# An antibody Fv against a Ner family transcriptional regulator

The starting design was an antibody Fv set against a Ner family transcriptional regulator from Alphaproteobacteria, held mainly through its heavy-chain loops.

Target: MPRTGWHPADITAAVRKKGMTLTALALSHGLSESACRKALLTKYAKAEIAISRFIDVPLHELWPERWTPDGSRIRRQRNQA

Starting design: VH: QVQLVQSGAEVKKPGSSVKVSCKASGGSILYHPVSWVRQAPGQGLEWMGWIFQIFDTTNYAQKFQGRVIITADESSNTAYMELNSLKSEDTAVYYCAKEVWVYDSDSGRRYSPHAMIWGQGTMVTVSS VL: DIVLTQTPLSLPVSLGDQASISCRSSQSLLNSFNPDSLHWYLQKPGQSPKLLIYKASNRLSGVPDRFSGSGSGTDFTLKISRVEAEDLGVYFCSQGSQLYQLTFGAGTKLELK

Predicted structure:
Amino acid sequence: MPRTGWHPADITAAVRKKGMTLTALALSHGLSESACRKALLTKYAKAEIAISRFIDVPLHELWPERWTPDGSRIRRQRNQA
Amino acid sequence: QVQLVQSGAEVKKPGSSVKVSCKASGGSILYHPVSWVRQAPGQGLEWMGWIFQIFDTTNYAQKFQGRVIITADESSNTAYMELNSLKSEDTAVYYCAKEVWVYDSDSGRRYSPHAMIWGQGTMVTVSS
Amino acid sequence: DIVLTQTPLSLPVSLGDQASISCRSSQSLLNSFNPDSLHWYLQKPGQSPKLLIYKASNRLSGVPDRFSGSGSGTDFTLKISRVEAEDLGVYFCSQGSQLYQLTFGAGTKLELK
């Protein structure tokens, strides 16, 4: 099976289980209130890092299409189609 | 595997400045905090500050406010620590330390528990 | 302003002994974004610190199982069940997150008596 990351609902649940909301987490990092919600749908490195560090799950595990296993950002063009 | 390689030892006069470099390989310094910590001979570890470059934030220990400048360069994957107005009591080994993903081979999981790997250290000697 | 207090500061042992090192935090580490971000490092003479235990009780891959960490909140312990010569050196506890400054205990020197 192709490798896939976490489902957005699972990410949201993990944040909530640690007593936080996506909105509050974004604001605590100086981001717009929607930043962490946007990261569930599209590339947003800052919000992804905030989520990853809060729920203590590696970026590559959450978003394997956005991050390498060593924690580097994947920067090649994804719009090959 | 992440490695941090620091610049070589330096001998400085009081009143001068030093800039120590810390080049990372096997992982980016942009996306995780990099701390600078010093250890005077026979003494414990003293945190100087950190940089979290993607958020454009630095945080300095109060003792070093106004004397330390911590920067990072994404293109070279290198962090820097500059300490100004050097005194003899600044003689120490200076370490960079980077937050890393910790891997647990038994569970197959990777973690970011805010633990660090350390560079080899840079001896800075301040003498008249 | 979190202070980590290690006891003892010096721990003389014979090889094969059990060793126990305490780290006490002046504030509960349960009140951070990442609770119990308390780590243990070993620094051998002439070397940089090396991570042994992360988040109070998690052994880094490659660290022998004779090392164990425990504790939560304010009181943390590192135990070595059977001290070997390679275990000698200075042990530091540390705490920190992106929301707190990084702090270290003063160190515990594990040495042969």
């Amino acid at each position: 099976m192709p490798r896939t990351g976490w489902h957005p609902a699972d990410i949201t649940a993990a944040v909530r289980k640690k007593g936080m909301t996506l909105t509050a987490l974004a604001l605590s990092h100086g981001l717009s209130e929607s930043a962490c919600r946007k990261a569930l749908l599209t590339k947003y490195a800052k919000a992804e890092i905030a989520i990853s560090r809060f729920i203590d799950v590696p970026l590559h595990e959450l978003w394997p299409e956005r991050w390498t296993p060593d924690g580097s950002r994947i920067r090649r063009q994804r719009n090959q189609a | 595997q992440v490695q941090l390689v620091q610049s070589g030892a330096e001998v400085k006069k009081p009143g001068s400045s030093v800039k120590v470099s810390c080049k990372a390989s096997g992982g980016s310094i942009l996306y995780h905090p990099v701390s600078w910590v010093r250890q005077a001979p026979g003494q414990g570890l003293e945190w100087m500050g950190w940089i979290f470059q993607i958020f454009d934030t630095t945080n300095y220990a109060q003792k070093f406010q106004g004397r330390v400048i911590i920067t990072a360069d994404e293109s070279s994957n290198t962090a820097y620590m500059e300490l100004n107005s050097l005194k003899s009591e600044d003689t120490a080994v200076y370490y960079c330390a980077k937050e890393v993903w910790v891997y647990d081979s038994d569970s197959g999981r990777r973690y970011s528990p805010h633990a660090m790997i350390w560079g080899q250290g840079t001896m800075v000697t301040v003498s008249s | 302003d979190i202070v980590l207090t290690q006891t003892p500061l010096s721990l003389p042992v014979s090889l094969g002994d059990q060793a126990s090192i305490s780290c006490r935090s002046s504030q509960s580490l349960l009140n951070s974004f990442n609770p119990d971000s308390l780590h243990w490092y070993l620094q051998k003479p002439g070397q940089s610190p090396k991570l042994l235990i992360y988040k109070a009780s998690n052994r880094l891959s490659g660290v022998p199982d004779r090392f164990s960490g425990s504790g939560s909140g304010t009181d943390f312990t590192l135990k070595i069940s059977r001290v070997e010569a390679e275990d000698l050196g200075v042990y530091f506890c540390s705490q920190g997150s992106q929301l707190y400054q990084l702090t270290f205990g003063a160190g515990t020197k594990l040495e042969l008596k």

Binder residues are prefixed H: (heavy) or L: (light) and numbered sequentially along each chain; target residues have no prefix. All structures were computed, and all outcomes came from assessing their interfaces rather than from measurement.

H:Y31, H:F52, H:I54 and H:F55 surrounded the target's I49, while H:E99 formed a salt bridge with R53. H:W101 rested on V57 and P58, and L:K55 paired with D56. Each round applied swaps to the working design, the best found so far.

## The loops around target R53

Round 1 introduced H:V100T, L:N31R and L:Q98N at positions without steady target contact. Predicted binding was essentially unchanged, and the starting design was kept. The new residues did not engage the target either, which probably explains the tolerance, although H:P113 now touched R53.

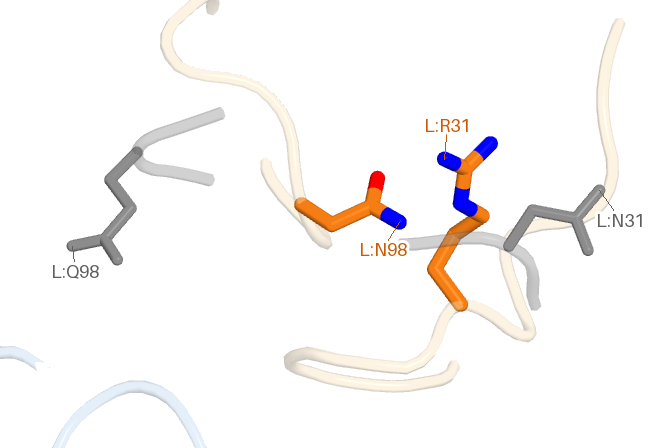
L:Q98N and L:N31R, with the old binder laid onto the new pose and no target residue near enough to draw; close-ups show old side chains in gray, new ones in orange and target residues in blue. In every panel, a dashed line is a polar contact in that particular model; a bond that most other predictions lack is treated as absent in the text.

Round 2 combined H:F52I, replacing a ring that lay against I49 and R53, with L:Q98N and L:L99Y, both out of contact. The variant was predicted to bind far worse and could not be placed reliably. Isoleucine lacks the flat face that phenylalanine can offer an arginine, a plausible cause.

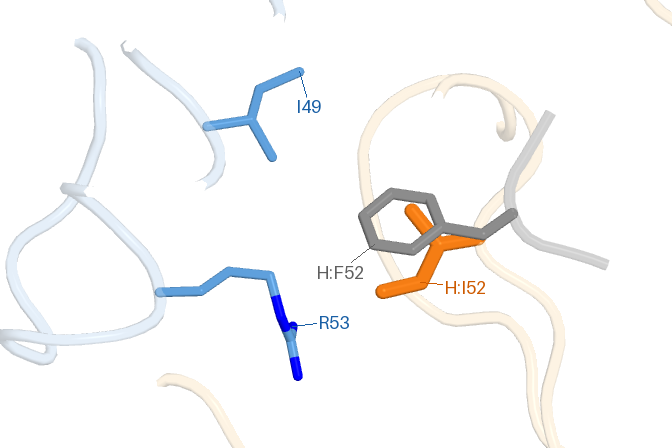
H:F52I with target I49 and R53.

Round 3 joined H:F52I to H:P33A and L:D36S. The proline had contacted R53, while the aspartate had no lasting partner on the target. This design greatly underperformed in silico, and its position was uncertain. Altering two neighbours of R53 may have loosened the pocket around it.

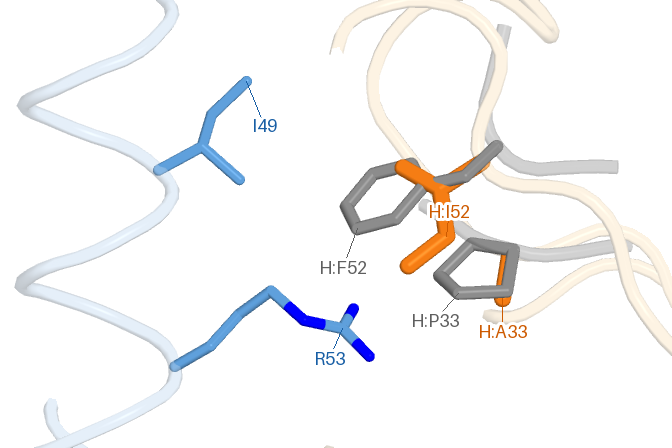
H:F52I and H:P33A with target I49 and R53.

Round 4 tested H:H114V, L:F33N and L:Q98N. The histidine had lain against R53 and hydrogen-bonded to it, the phenylalanine had touched M20 and F54, and the glutamine was free. Predicted binding was improved, and this became the working design. L:N33 made a backbone hydrogen bond to K18, while H:V114 and L:N98 had no steady contact. A polar residue may suit this edge, though the histidine's removal could also have contributed.

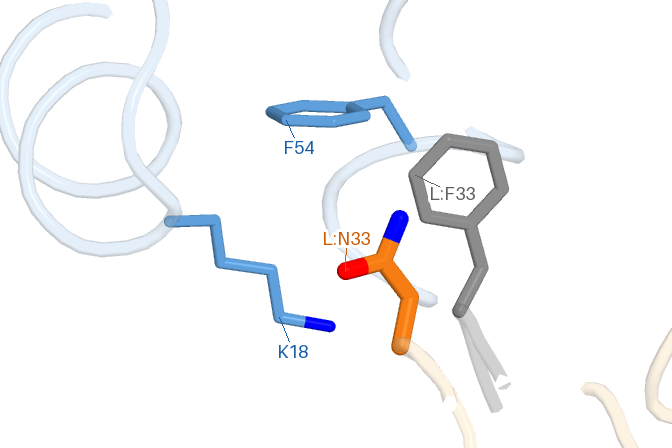
L:F33N with target K18 and F54, the old binder laid onto the new pose.

Round 5 brought together H:P33A, H:F52I and L:L99Y, changing residues that all bordered R53, the leucine only marginally; H:F52 also met I49. The combination was predicted to be severely damaging and was discarded. No dependable pose emerged, again suggesting that H:F52 helped seat the binder.

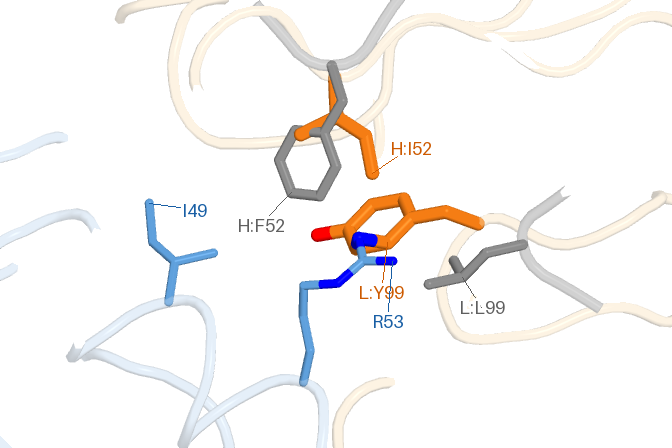
H:F52I and L:L99Y with target I49 and R53.

## The heavy chain around target I49

Round 6 made H:Y31L, H:F55Y and H:E99K. The tyrosine had covered I49, W67 and R73, the phenylalanine H29, K46 and I49, and the glutamate had paired with R53. The result was a much poorer predicted binder, with no trustworthy placement. Lysine would be expected to repel R53, but either ring swap could share the blame.

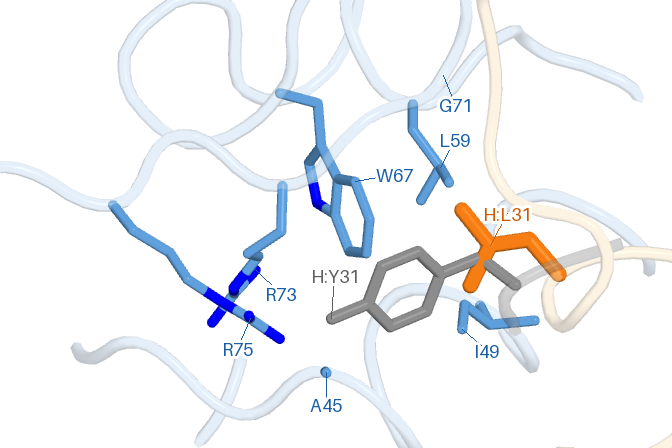
H:Y31L with target residues including I49, W67 and R73.

Round 7 comprised H:G27Y, H:F52E and L:L99N. The glycine had grazed D70 and S72, the phenylalanine had met I49 and R53, and the leucine had brushed R53. Predicted binding was reduced, so the swaps were dropped. In a shifted pose, H:E52 formed a salt bridge with R53, but H:E99 lost its own, H:P33 left R53 and H:Y31 moved from I49 to A45. The new charge pair apparently could not replace the original arrangement.

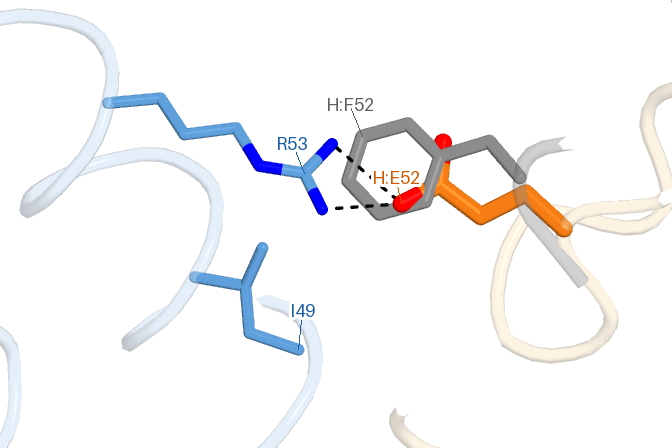
H:F52E with target I49 and R53.

Round 8 applied H:G27R beside D70 and S72, H:Y31F against I49, W67 and R73, and H:F55H against H29, K46 and I49. It underperformed heavily in silico and gave no reliable pose. Both rings remained aromatic, so their exact shape and polarity may matter, unless the added arginine was responsible.

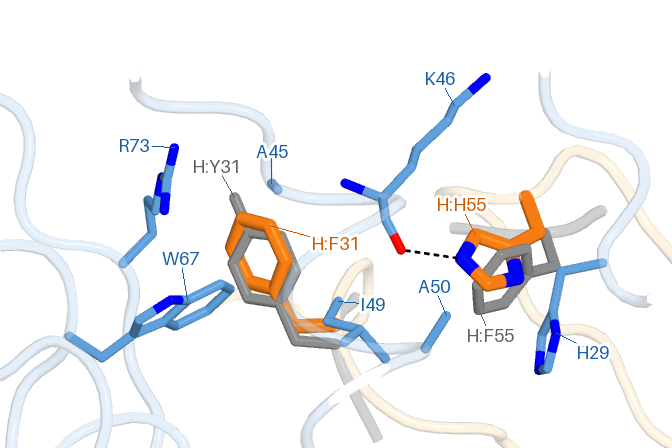
H:F55H and H:Y31F with target residues including H29, K46, I49, W67 and R73.

## The target's D56–P58 loop

Round 9 tested H:P33G, H:R110S and L:K55R, whose original residues respectively contacted R53, skimmed E61 and paired with D56. Binding was predicted to be far worse, and the working design stood. L:R55 kept the salt bridge, H:S110 touched P58 and H:S112 gained a hydrogen bond to D56, but H:G33 lost R53. Losing proline's contact and rigidity may have outweighed those gains.

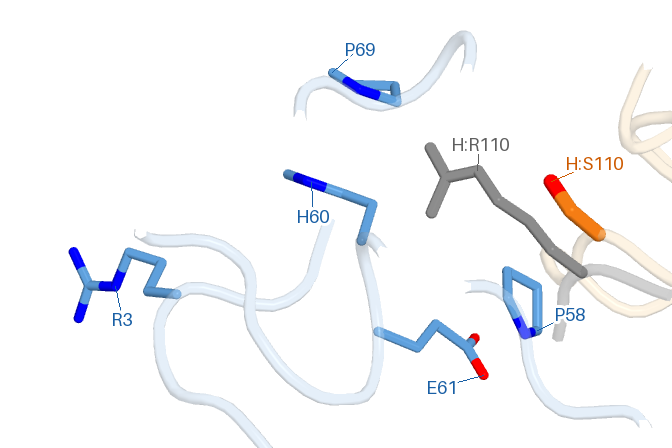
H:R110S with target residues including P58, H60 and E61.

Round 10 combined H:P33A next to R53, H:W101R where tryptophan covered D56, V57 and P58, and L:N33D at the backbone hydrogen bond to K18. These swaps were predicted to be highly damaging and were not retained. H:R101 paired with D56 and still reached P58, but brought positive charge close to R53. H:A33 lost R53 and L:D33 only grazed K18, so the cost was probably shared.

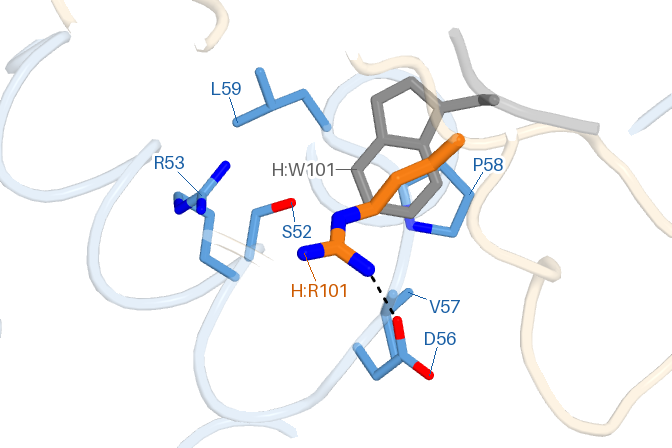
H:W101R with target residues including R53, D56, V57 and P58.

## The flanks of the site

Round 11 introduced H:G26R, H:Y31E and L:L99F. The glycine had lightly touched D70 and S72, the tyrosine had rested on I49, W67 and R73, and the leucine had just reached R53. The variant was a far poorer predicted binder. H:R26 gained a salt bridge with D70 and L:N98 a hydrogen bond to R53, while H:E31 kept I49 and W67 but lost R73. A carboxylate probably suited this hydrophobic surface poorly.

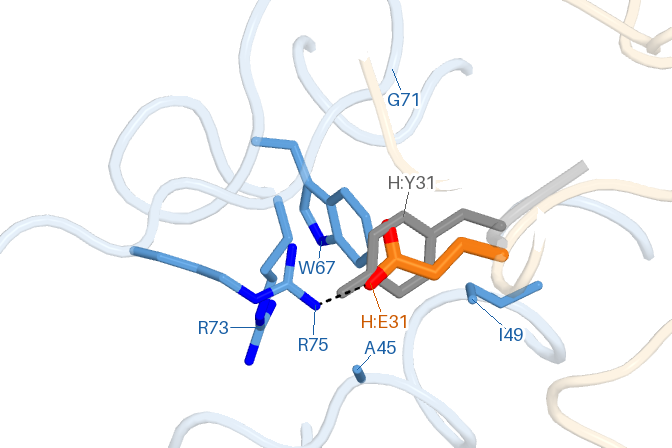
H:Y31E with target residues including I49, W67 and R73.

Round 12 made H:F55L, L:N33R and L:N34S, replacing the ring on H29, K46 and I49 and the asparagines at K18 and D56. Predicted binding was sharply reduced, and the pose was unresolved. Leucine may have filled the ring's space badly, and arginine could have repelled K18.

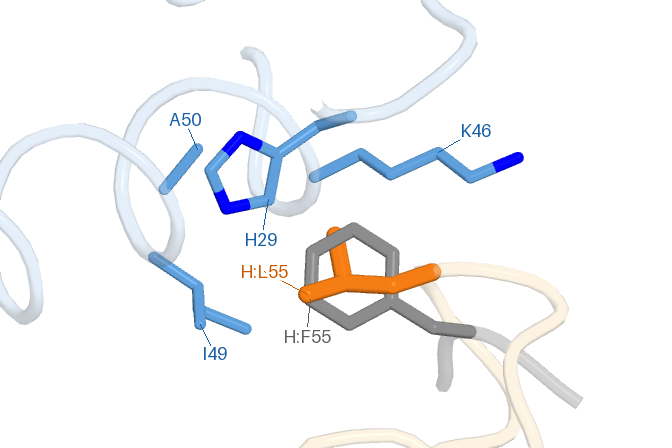
H:F55L with target H29, K46, I49 and A50.

Round 13 placed H:F55L alongside H:R110Q and H:S112R, at positions lightly touching E61 and D56. This design was predicted to bind much worse and could not be positioned with confidence. Sharing only H:F55L with the previous round, it strengthened the inference that phenylalanine mattered there.

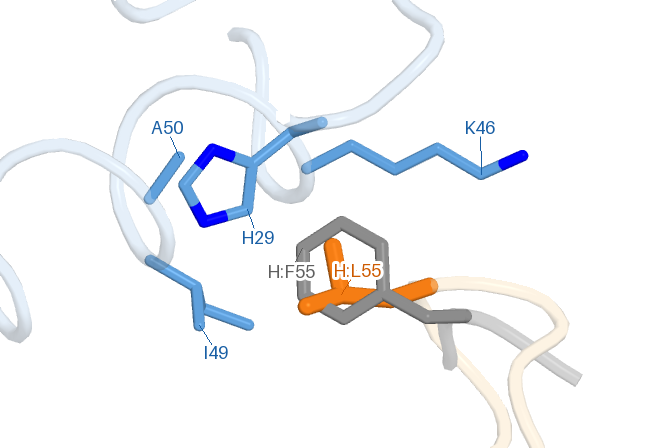
H:F55L, from round 13, with target H29, K46, I49 and A50.

Round 14 exchanged three asparagines through L:N33F, L:N34G and L:N98V. The first had bonded to K18, the second had contacted D56, and the third was unengaged. The variant underperformed in silico and was set aside. L:F33 regained M20 and F54 and L:V98 reached R53, but the K18 bond and D56 contact disappeared. This was consistent with a preference for polar residues in CDR-L1.

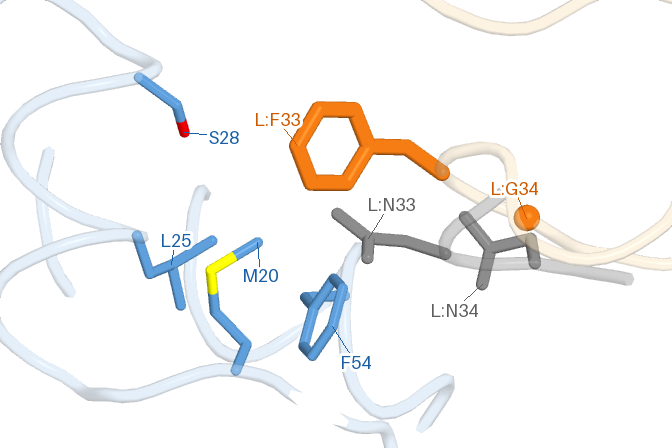
L:N33F and L:N34G with target M20, L25, S28 and F54, the old binder laid onto the new pose.

## CDR-H2, CDR-H3 and their neighbours

Round 15 applied H:Q53V, H:D104S and H:P113S to residues lacking steady target contact. The set was predicted to be advantageous and entered the working design. The replacements also stayed clear of the target, so contacts did not explain the gain.

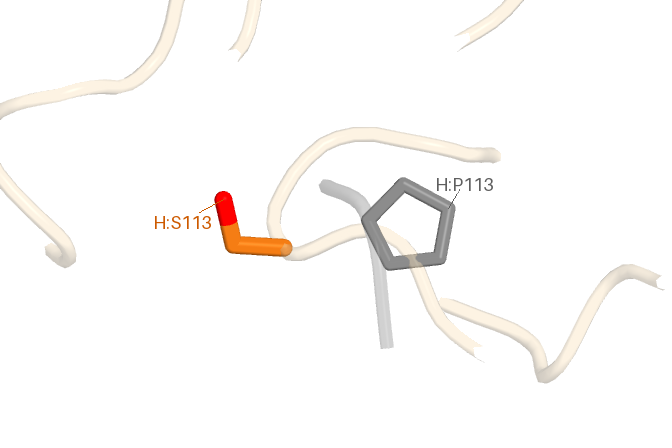
H:P113S, with the old binder laid onto the new pose and no target residue near enough to draw.

Round 16 combined H:P33A and H:F52I, both beside R53 and the latter also on I49, with H:A115I, which was out of contact. Predicted binding was greatly reduced, and the swaps were rejected. The pose shifted: H:I52 kept R53 but lost I49, H:A33 only brushed R53, and L:N33 left F54. The smaller side chains seemingly could not hold the original fit.

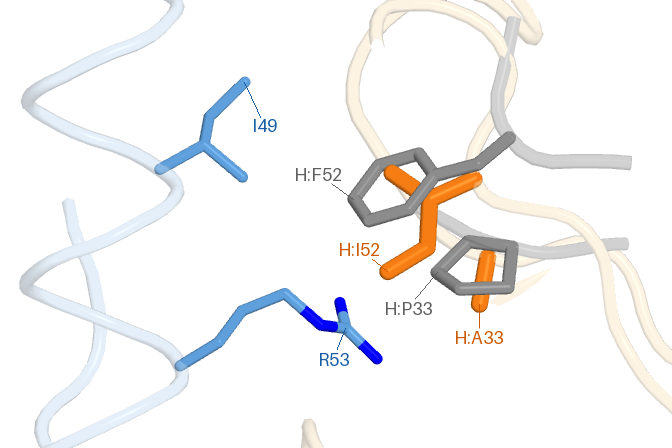
H:F52I and H:P33A with target I49 and R53.

## The interface as a whole

The best design came from round 15 and carried H:Q53V, H:D104S, H:P113S, H:H114V, L:F33N and L:Q98N. It far outperformed the start in silico, although its predicted interface was only moderately confident.

Final design: VH: QVQLVQSGAEVKKPGSSVKVSCKASGGSILYHPVSWVRQAPGQGLEWMGWIFVIFDTTNYAQKFQGRVIITADESSNTAYMELNSLKSEDTAVYYCAKEVWVYSSDSGRRYSSVAMIWGQGTMVTVSS VL: DIVLTQTPLSLPVSLGDQASISCRSSQSLLNSNNPDSLHWYLQKPGQSPKLLIYKASNRLSGVPDRFSGSGSGTDFTLKISRVEAEDLGVYFCSQGSNLYQLTFGAGTKLELK

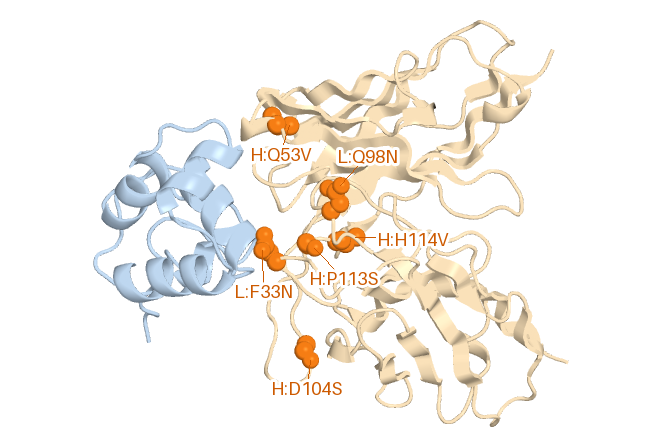
The final complex, with the target pale blue, the binder pale orange and side chains that differ from the start as orange spheres.

Because swaps always came in groups, preferences at single positions remain inferences. The predictions favored a hydrophobic, largely aromatic cover for the target's I49, made of H:Y31, H:F52, H:I54 and H:F55. At R53 they favored the acidic H:E99, supported by H:P33 and the ring of H:F52. The adjoining loop suited tryptophan at H:101 over V57 and P58, and a positive charge at L:55 opposite D56. Near K18, they favored neutral hydrogen-bonding residues, namely asparagines at L:33 and L:34.

The predictions disfavored replacing the rings around I49, even conservatively, removing H:P33, bringing positive charge toward R53, or trading established packing for a new salt bridge.